The target was a PemK/MazF family toxin of a type II toxin-antitoxin system from the DPANN group of archaea. Its site, spread over loops, strands and helices, offered a nanobody (VHH) binder hydrophobic patches, backbone groups and arginine side chains.

Target sequence: MIKGEVWLVEFPFADGHEQIGTRPVIIIADTKVNICIVVPLTSNLQALRFPYTIEINPSRKNGLREISVALIFQVRAIDKKRLIKKLGKIEMNVLKEIDLMLKNLLDI

Starting nanobody: QVQLQESGGGLVQPGGSLRLSCAASGDIFGILLFGWYRQSPGKQRELVATISDNGFIYHVYSVKGRFTISRENAKNAWYLQMNSLKPEDTGVYYCHAFYDEKPGSWGQGTQVTVSS

In silico complex, binder last:
Amino acid sequence: MIKGEVWLVEFPFADGHEQIGTRPVIIIADTKVNICIVVPLTSNLQALRFPYTIEINPSRKNGLREISVALIFQVRAIDKKRLIKKLGKIEMNVLKEIDLMLKNLLDI
Amino acid sequence: QVQLQESGGGLVQPGGSLRLSCAASGDIFGILLFGWYRQSPGKQRELVATISDNGFIYHVYSVKGRFTISRENAKNAWYLQMNSLKPEDTGVYYCHAFYDEKPGSWGQGTQVTVSS
Repeated sequence: MIKGEVWLVEFPFADGHEQIGTRPVIIIADTKVNICIVVPLTSNLQALRFPYTIEINPSRKNGLREISVALIFQVRAIDKKRLIKKLGKIEMNVLKEIDLMLKNLLDI
Repeated sequence: QVQLQESGGGLVQPGGSLRLSCAASGDIFGILLFGWYRQSPGKQRELVATISDNGFIYHVYSVKGRFTISRENAKNAWYLQMNSLKPEDTGVYYCHAFYDEKPGSWGQGTQVTVSS
């Protein structure tokens, strides 16, 4: 997998009997182990009220079916075996904006 | 459905400190982002600070360096340490839990008054 790819993943929430949910993510880094770094997407547009979010319009290139919000504040590591299906690749201008937000969030 | 209860508000002199607490009960599963908000009289409720479920913290510029959001997972509680308080910090402070696929939940609010 390559940075900027959009993948459908099995994305668990916290402990207990959490629901197994699938949602799109953007690949940020492919590590040398069985871990990748991702930014999750949501269709909940109310997320735009928070910092470190960005609206993404659906396109044939990115494979999204609806307007989505990248949750940069939710950047996290996942096991690569949770990756289900490649949907597409995010537009370069959007990925550059995400990179700027990540730099700010991580203080780098 | 989660229930949120704020505490720790009060009257304090400028330069003073307060520690707000927000205790969660009920359906605490699935909170992606926890936030403190405040509402001054005649103004809209505004964001103060957030902490995500994976630990990323954000403070708005006007409180950065003075306020610190934190959480204590063992108690299902979140805190806002408020130092160097100013009259401009006066307002009702609310805690808020944001979920991905359901409506967020608000607490009832706690009054903070900073005056001499």

All structures and outcomes were derived from computation, and none was measured experimentally. Each variant was built from and compared with the reference, the best design up to that point. Substituted residues always belonged to the binder.

## Variant 1

Tryptophan was put in place of Phe29, which lay against target Asp15, and glutamate in place of Asp100, which formed a salt bridge with target Arg23 and hydrogen bonds with Thr42 and Asn44. The variant ranked worse than the starting design. It could not be placed reliably on the target, perhaps because a longer acid fitted that polar network poorly, although tryptophan may have contributed.

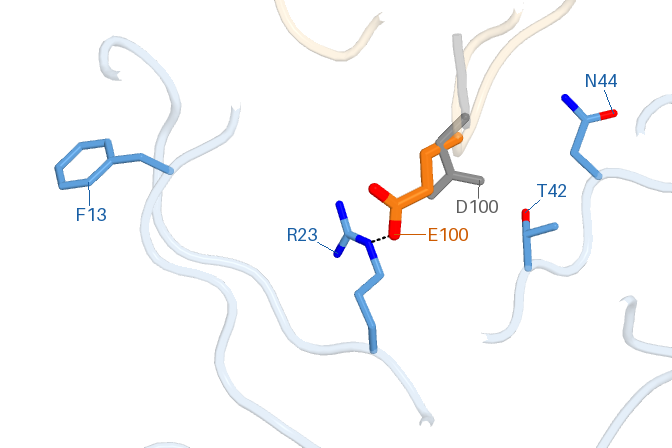
Glutamate in place of Asp100 near target Arg23, Thr42 and Asn44, with the old side chain gray, the new one orange and target residues blue. Only one of the repeated predictions is pictured each time, with dashes for its possible hydrogen bonds; the text counts only contacts that most of the models share.

## Variant 2

This variant had tyrosine in place of Phe29, the CDR1 neighbor of target Asp15, and lysine in place of Ile57, which had no lasting target contact. It ranked better and became the reference. Tyr29 rested on target Ala14, while Lys57 found no steady partner. Binder Phe98 gained packing against target Gln46, as did binder Glu101 against target Arg23. A subtle resettling may have helped, but neither substitution was isolated.

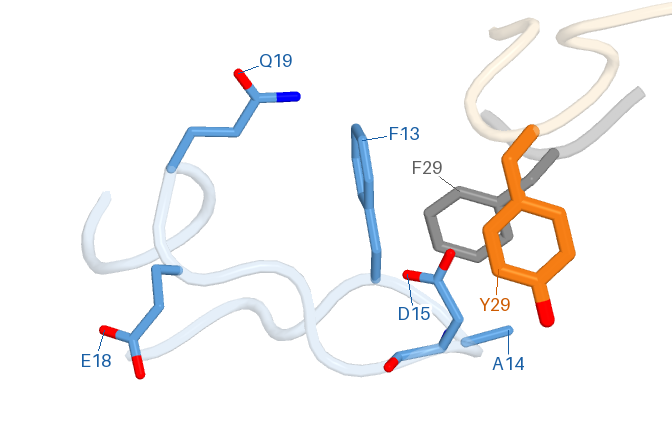
Tyrosine in place of Phe29 beside target Phe13, Ala14 and Asp15.

## Variant 3

Phenylalanine returned in place of Tyr29, which touched target Ala14, with aspartate in place of Ser52, which hydrogen-bonded to the backbone of target Phe73. The pair ranked far worse, and no dependable complex emerged. Since the starting design had accommodated Phe29, a charge beside the target backbone was the likelier cause.

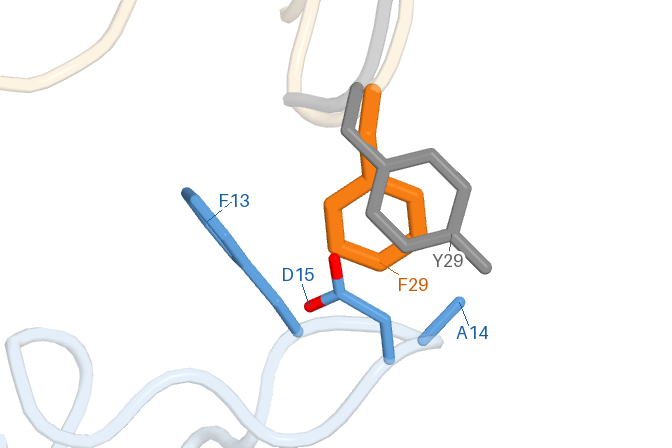
Phenylalanine in place of Tyr29, overlaid on the reference pose, with target Phe13, Ala14 and Asp15.

## Variant 4

The only substitution was phenylalanine in place of Tyr99, a CDR3 residue with a backbone hydrogen bond to target Asn44. The ranking was essentially unchanged, and the reference stayed. Phe99 merely grazed Asn44; binder Asn54 gained packing against target Gln74, and binder Glu101 lost its packing against target Arg23. The tyrosine hydroxyl appeared dispensable.

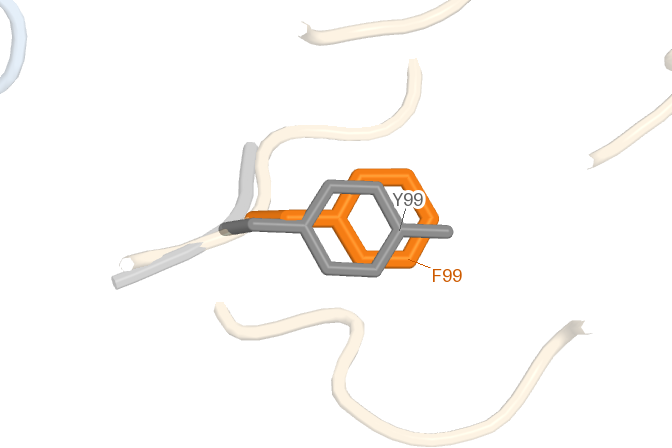
Phenylalanine in place of Tyr99, with no target residue near enough to be drawn.

## Variant 5

Serine was tried in place of Asn54, which hydrogen-bonded from CDR2 to the backbone of target Val75. This ranked worse and left the binder's position uncertain. The shorter serine probably could not reach the same backbone partner.

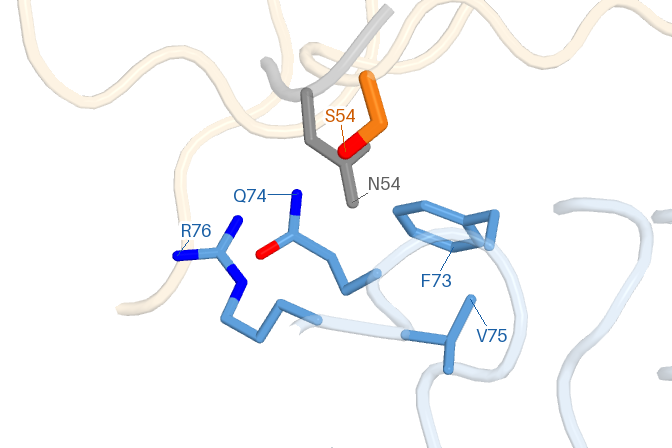
Serine in place of Asn54 beside target Phe73, Gln74, Val75 and Arg76.

## Variant 6

CDR1 received isoleucine in place of Tyr29 and asparagine in place of Leu32, residues that touched target Ala14 and Gln74, respectively. The result ranked far worse, with no trustworthy contacts to inspect. Losing either the ring or leucine's nonpolar surface could have loosened the loop's fit.

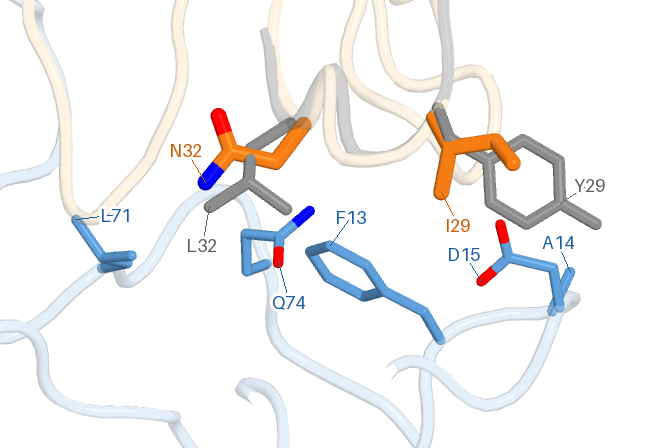
Isoleucine in place of Tyr29 and asparagine in place of Leu32, overlaid on the reference pose, near target Ala14 and Gln74.

## Variant 7

Histidine stood in place of Asp100, the partner of target Arg23, Thr42 and Asn44. This single substitution ranked far worse and gave no reliable arrangement. A bulkier, mostly neutral ring presumably could not reproduce the way a compact carboxylate joined the arginine and threonine.

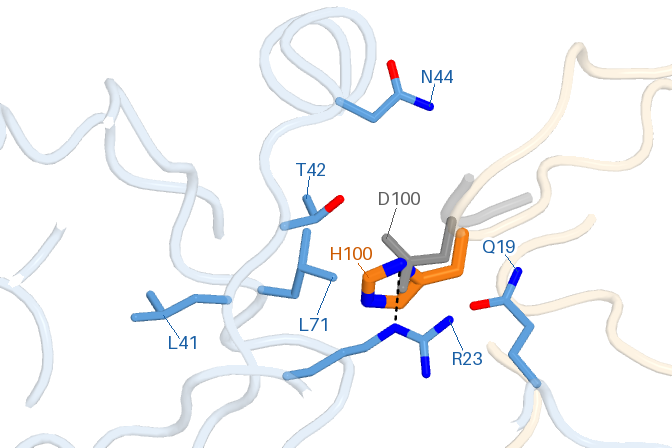
Histidine in place of Asp100 among target Arg23, Thr42, Asn44 and Leu71.

## Variant 8

Arginine in place of Tyr29, next to target Ala14, accompanied glutamine in place of Phe56, which covered target Val75, Leu105 and Leu106. Together they ranked far worse, and the modelled complex was doubtful. A polar amide would be expected to suit that hydrophobic patch poorly, though arginine's share was unknown.

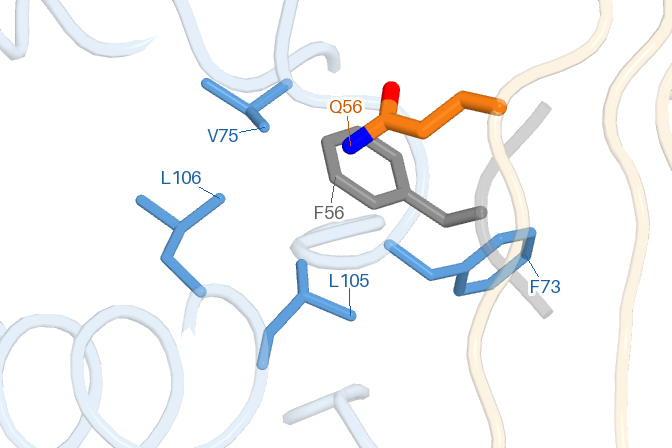
Glutamine in place of Phe56 facing target Val75, Leu105 and Leu106.

## Variant 9

Asparagine went in place of Ser52, bonded to the target Phe73 backbone, and glycine in place of Asp100, paired with target Arg23. The design ranked worse, without a well-defined placement. Glycine removed the carboxylate and asparagine added bulk near the backbone; either might have been responsible.

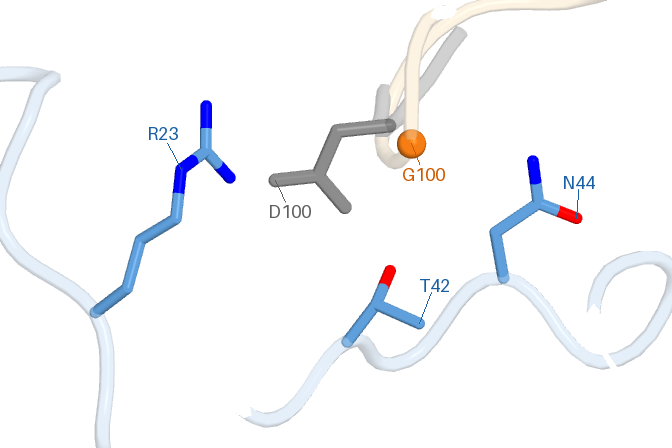
Glycine in place of Asp100 beside target Arg23, Thr42 and Asn44.

## Variant 10

Leucine was introduced in place of Tyr58, which leaned on target Pro51 and Tyr52, and glutamine in place of Tyr99, backbone-bonded to target Asn44. This combination ranked far worse, and its contacts remained unresolved. Aromatic rings stack well on proline, so losing Tyr58 was a plausible but unisolated cause.

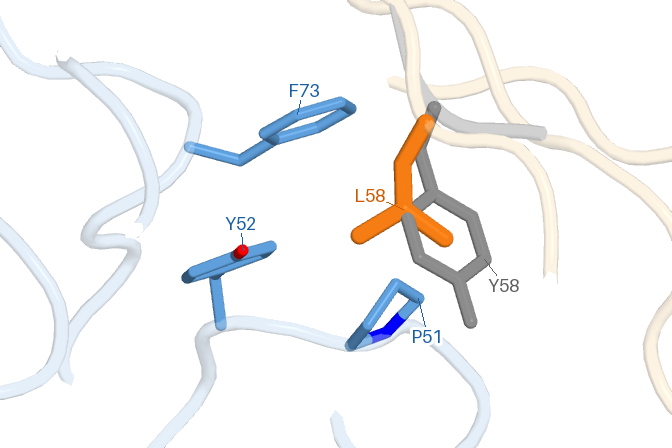
Leucine in place of Tyr58 near target Pro51, Tyr52 and Phe73.

## Variant 11

Arginine in place of Tyr58, over target Pro51 and Tyr52, was combined with tyrosine in place of Phe98, which nestled among target Asn44, Gln46, Ala47 and Phe50. The variant ranked far worse and had no convincing orientation. Lost stacking or a crowded new hydroxyl could have explained this.

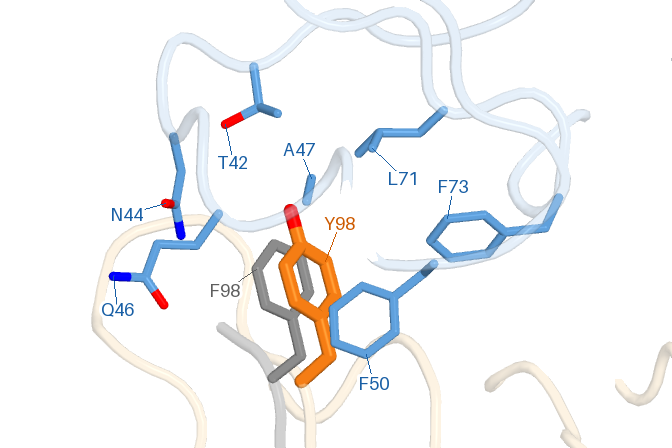
Tyrosine in place of Phe98 among target Asn44, Gln46, Ala47 and Phe50.

## Variant 12

The substitutions were phenylalanine in place of Leu32, against target Gln74, and serine in place of Glu101, salt-bridged to target Arg23. They ranked far worse. No reliable geometry was available to explain why, although the ring may have been too large for leucine's space.

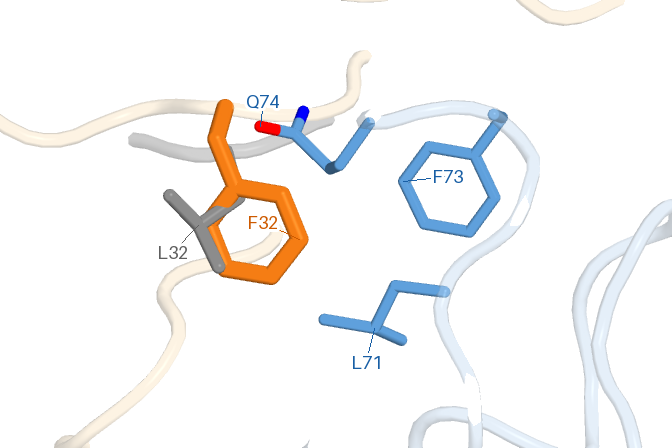
Phenylalanine in place of Leu32 beside target Leu71, Phe73 and Gln74.

## Variant 13

Aspartate was set in place of Leu32 and glutamate in place of Ser52, which met target Gln74 and the Phe73 backbone, respectively. Ranking far worse, the design also lacked a credible fit. Burying two acids against this uncharged stretch would probably be costly.

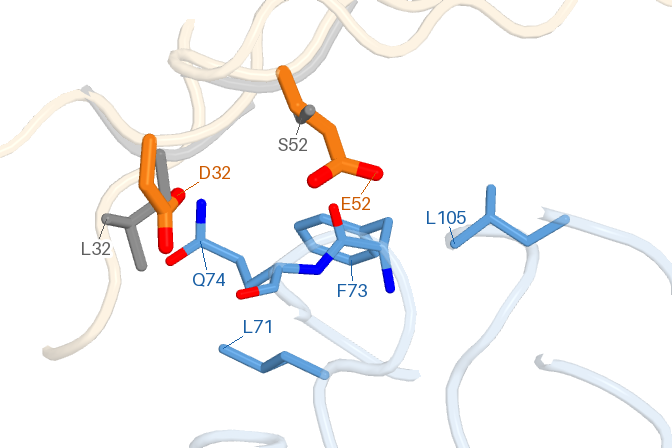
Aspartate in place of Leu32 and glutamate in place of Ser52, overlaid on the reference pose, near target Phe73 and Gln74.

## Variant 14

This design carried arginine in place of Phe56, on target Val75, Leu105 and Leu106, and aspartate in place of Glu101, paired with target Arg23. It ranked far worse, and its interface was uncertain. A charge on the hydrophobic patch was a reasonable suspect, though the two effects were not separated.

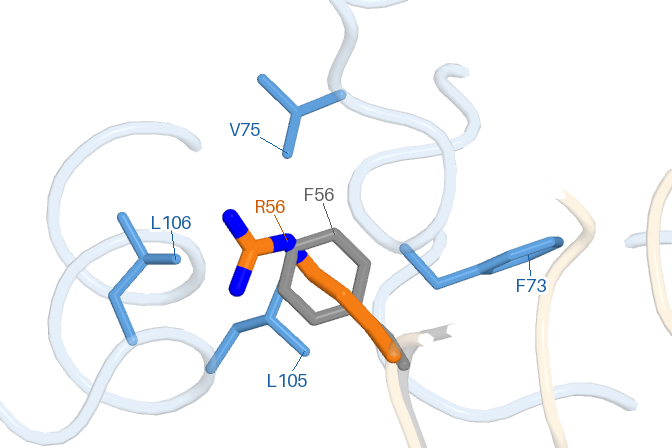
Arginine in place of Phe56 facing target Val75, Leu105 and Leu106.

## Variant 15

Aspartate in place of Leu33, which contacted target Phe50 and Phe73, came with phenylalanine in place of Tyr99, backbone-bonded to target Asn44. The pair ranked far worse and could not be positioned with confidence. Phe99 alone had been neutral, which pointed to Asp33, probably because a carboxylate was ill suited to those aromatic rings.

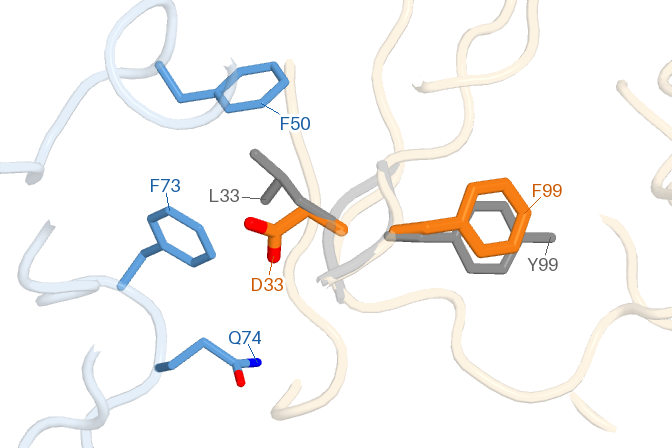
Aspartate in place of Leu33 and phenylalanine in place of Tyr99, overlaid on the reference pose, with target Phe50, Phe73 and Gln74.

## Variant 16

Tryptophan was put in place of Tyr29, beside target Ala14, and histidine in place of Ser52, bonded to the target Phe73 backbone. The result ranked far worse, with no secure model of the complex. Position 52 seemed to need a small residue, although it was never changed alone.

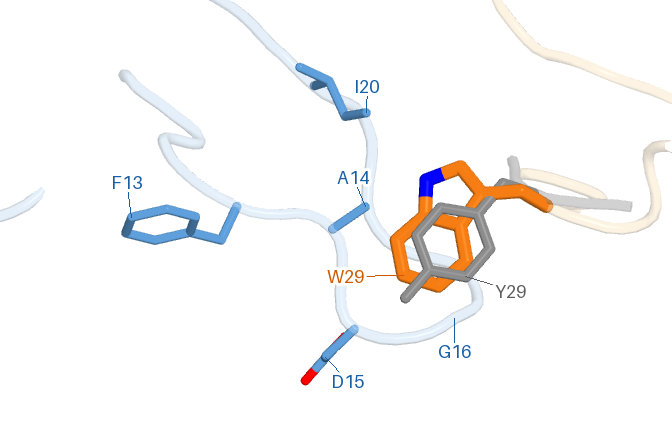
Tryptophan in place of Tyr29 near target Phe13, Ala14 and Asp15.

## Variant 17

Phenylalanine in place of Tyr99, backbone-bonded to target Asn44, was paired with leucine in place of Gly104, which had no consistent target contact. This ranked better, and both substitutions entered the reference. Phe99 kept the backbone bond. Leu104 lay against target Arg49 and Phe50 and made a backbone hydrogen bond to Gln46, while binder His96 and Phe98 gained contact with target Phe50 and Phe73, respectively. As Phe99 alone had made little difference, the gain was attributable to leucine, which likely extended the nonpolar cover around target Phe50.

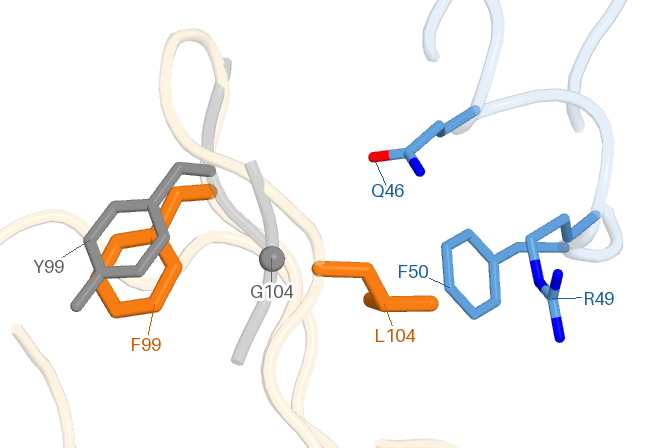
Leucine in place of Gly104 and phenylalanine in place of Tyr99, with target Gln46, Arg49 and Phe50.

## Variant 18

Isoleucine went in place of Phe56, which spanned target Val75, Leu105 and Leu106, and glutamate in place of Lys102, which only brushed target Asn44 and Gln46. Against the new reference, this ranked far worse. Ile56 reached only Leu105, Glu102 stayed marginal, and binder Phe98 lost contact with target Phe73. The reduced coverage suggested that hydrophobicity alone was insufficient at position 56, though the charge reversal may also have mattered.

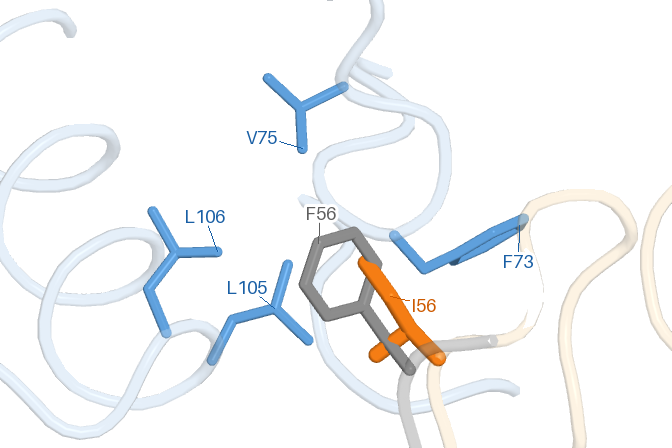
Isoleucine in place of Phe56 facing target Val75, Leu105 and Leu106.

## Variant 19

Lysine was tried in place of Glu101, which formed a salt bridge with target Arg23. The variant ranked better and became the reference. Lys101 had no steady target partner, but binder Asp100 gained packing against Arg23, and binder Lys102 gained a backbone hydrogen bond to target Asn44. The lost salt bridge was apparently expendable, and CDR3 may have settled more favorably with only one acid engaging the arginine.

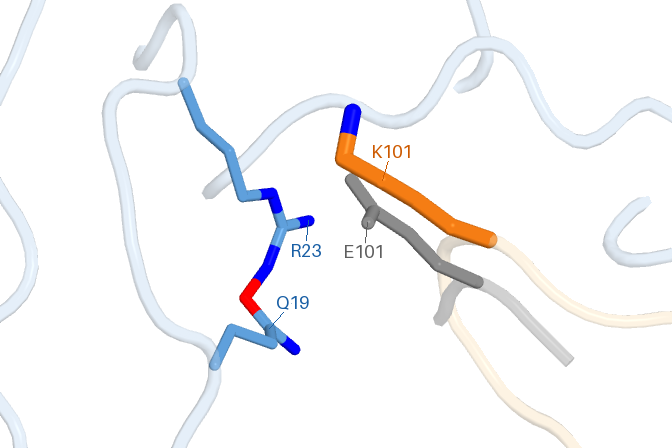
Lysine in place of Glu101 near target Gln19 and Arg23.

## Final design and target preferences

Variant 19 was the best overall, ranking far better than the start, with a confidently predicted interface. It carried the substituted residues Tyr29, Lys57, Phe99, Lys101 and Leu104.

Final nanobody: QVQLQESGGGLVQPGGSLRLSCAASGDIYGILLFGWYRQSPGKQRELVATISDNGFKYHVYSVKGRFTISRENAKNAWYLQMNSLKPEDTGVYYCHAFFDKKPLSWGQGTQVTVSS

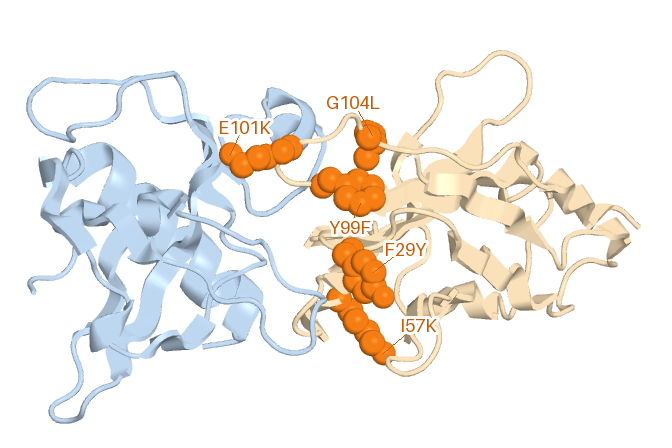
The final complex, with the target pale blue, the binder pale orange and side chains differing from the start as orange spheres.

The predictions favored nonpolar cover of target Phe50, supplied by binder Leu33, Phe98 and Leu104 with help from Tyr37 and His96. They also favored aromatic rings at binder position 56, over target Val75, Leu105 and Leu106, and at position 58, over target Pro51 and Tyr52, with leucine at position 32 against target Gln74. Support for those three positions came only from paired substitutions.

Among polar contacts, the models favored compact side chains: binder Ser52 and Asn54 for the backbone of target Phe73 and Val75, and binder Asp100 for target Arg23 and Thr42. Binder Asp53 paired with target Arg76 but was never varied, and lysine was preferred to glutamate at position 101. The predictions argued against putting charged or polar groups on the hydrophobic patches, enlarging binder Ser52, shortening Asn54 or replacing Asp100.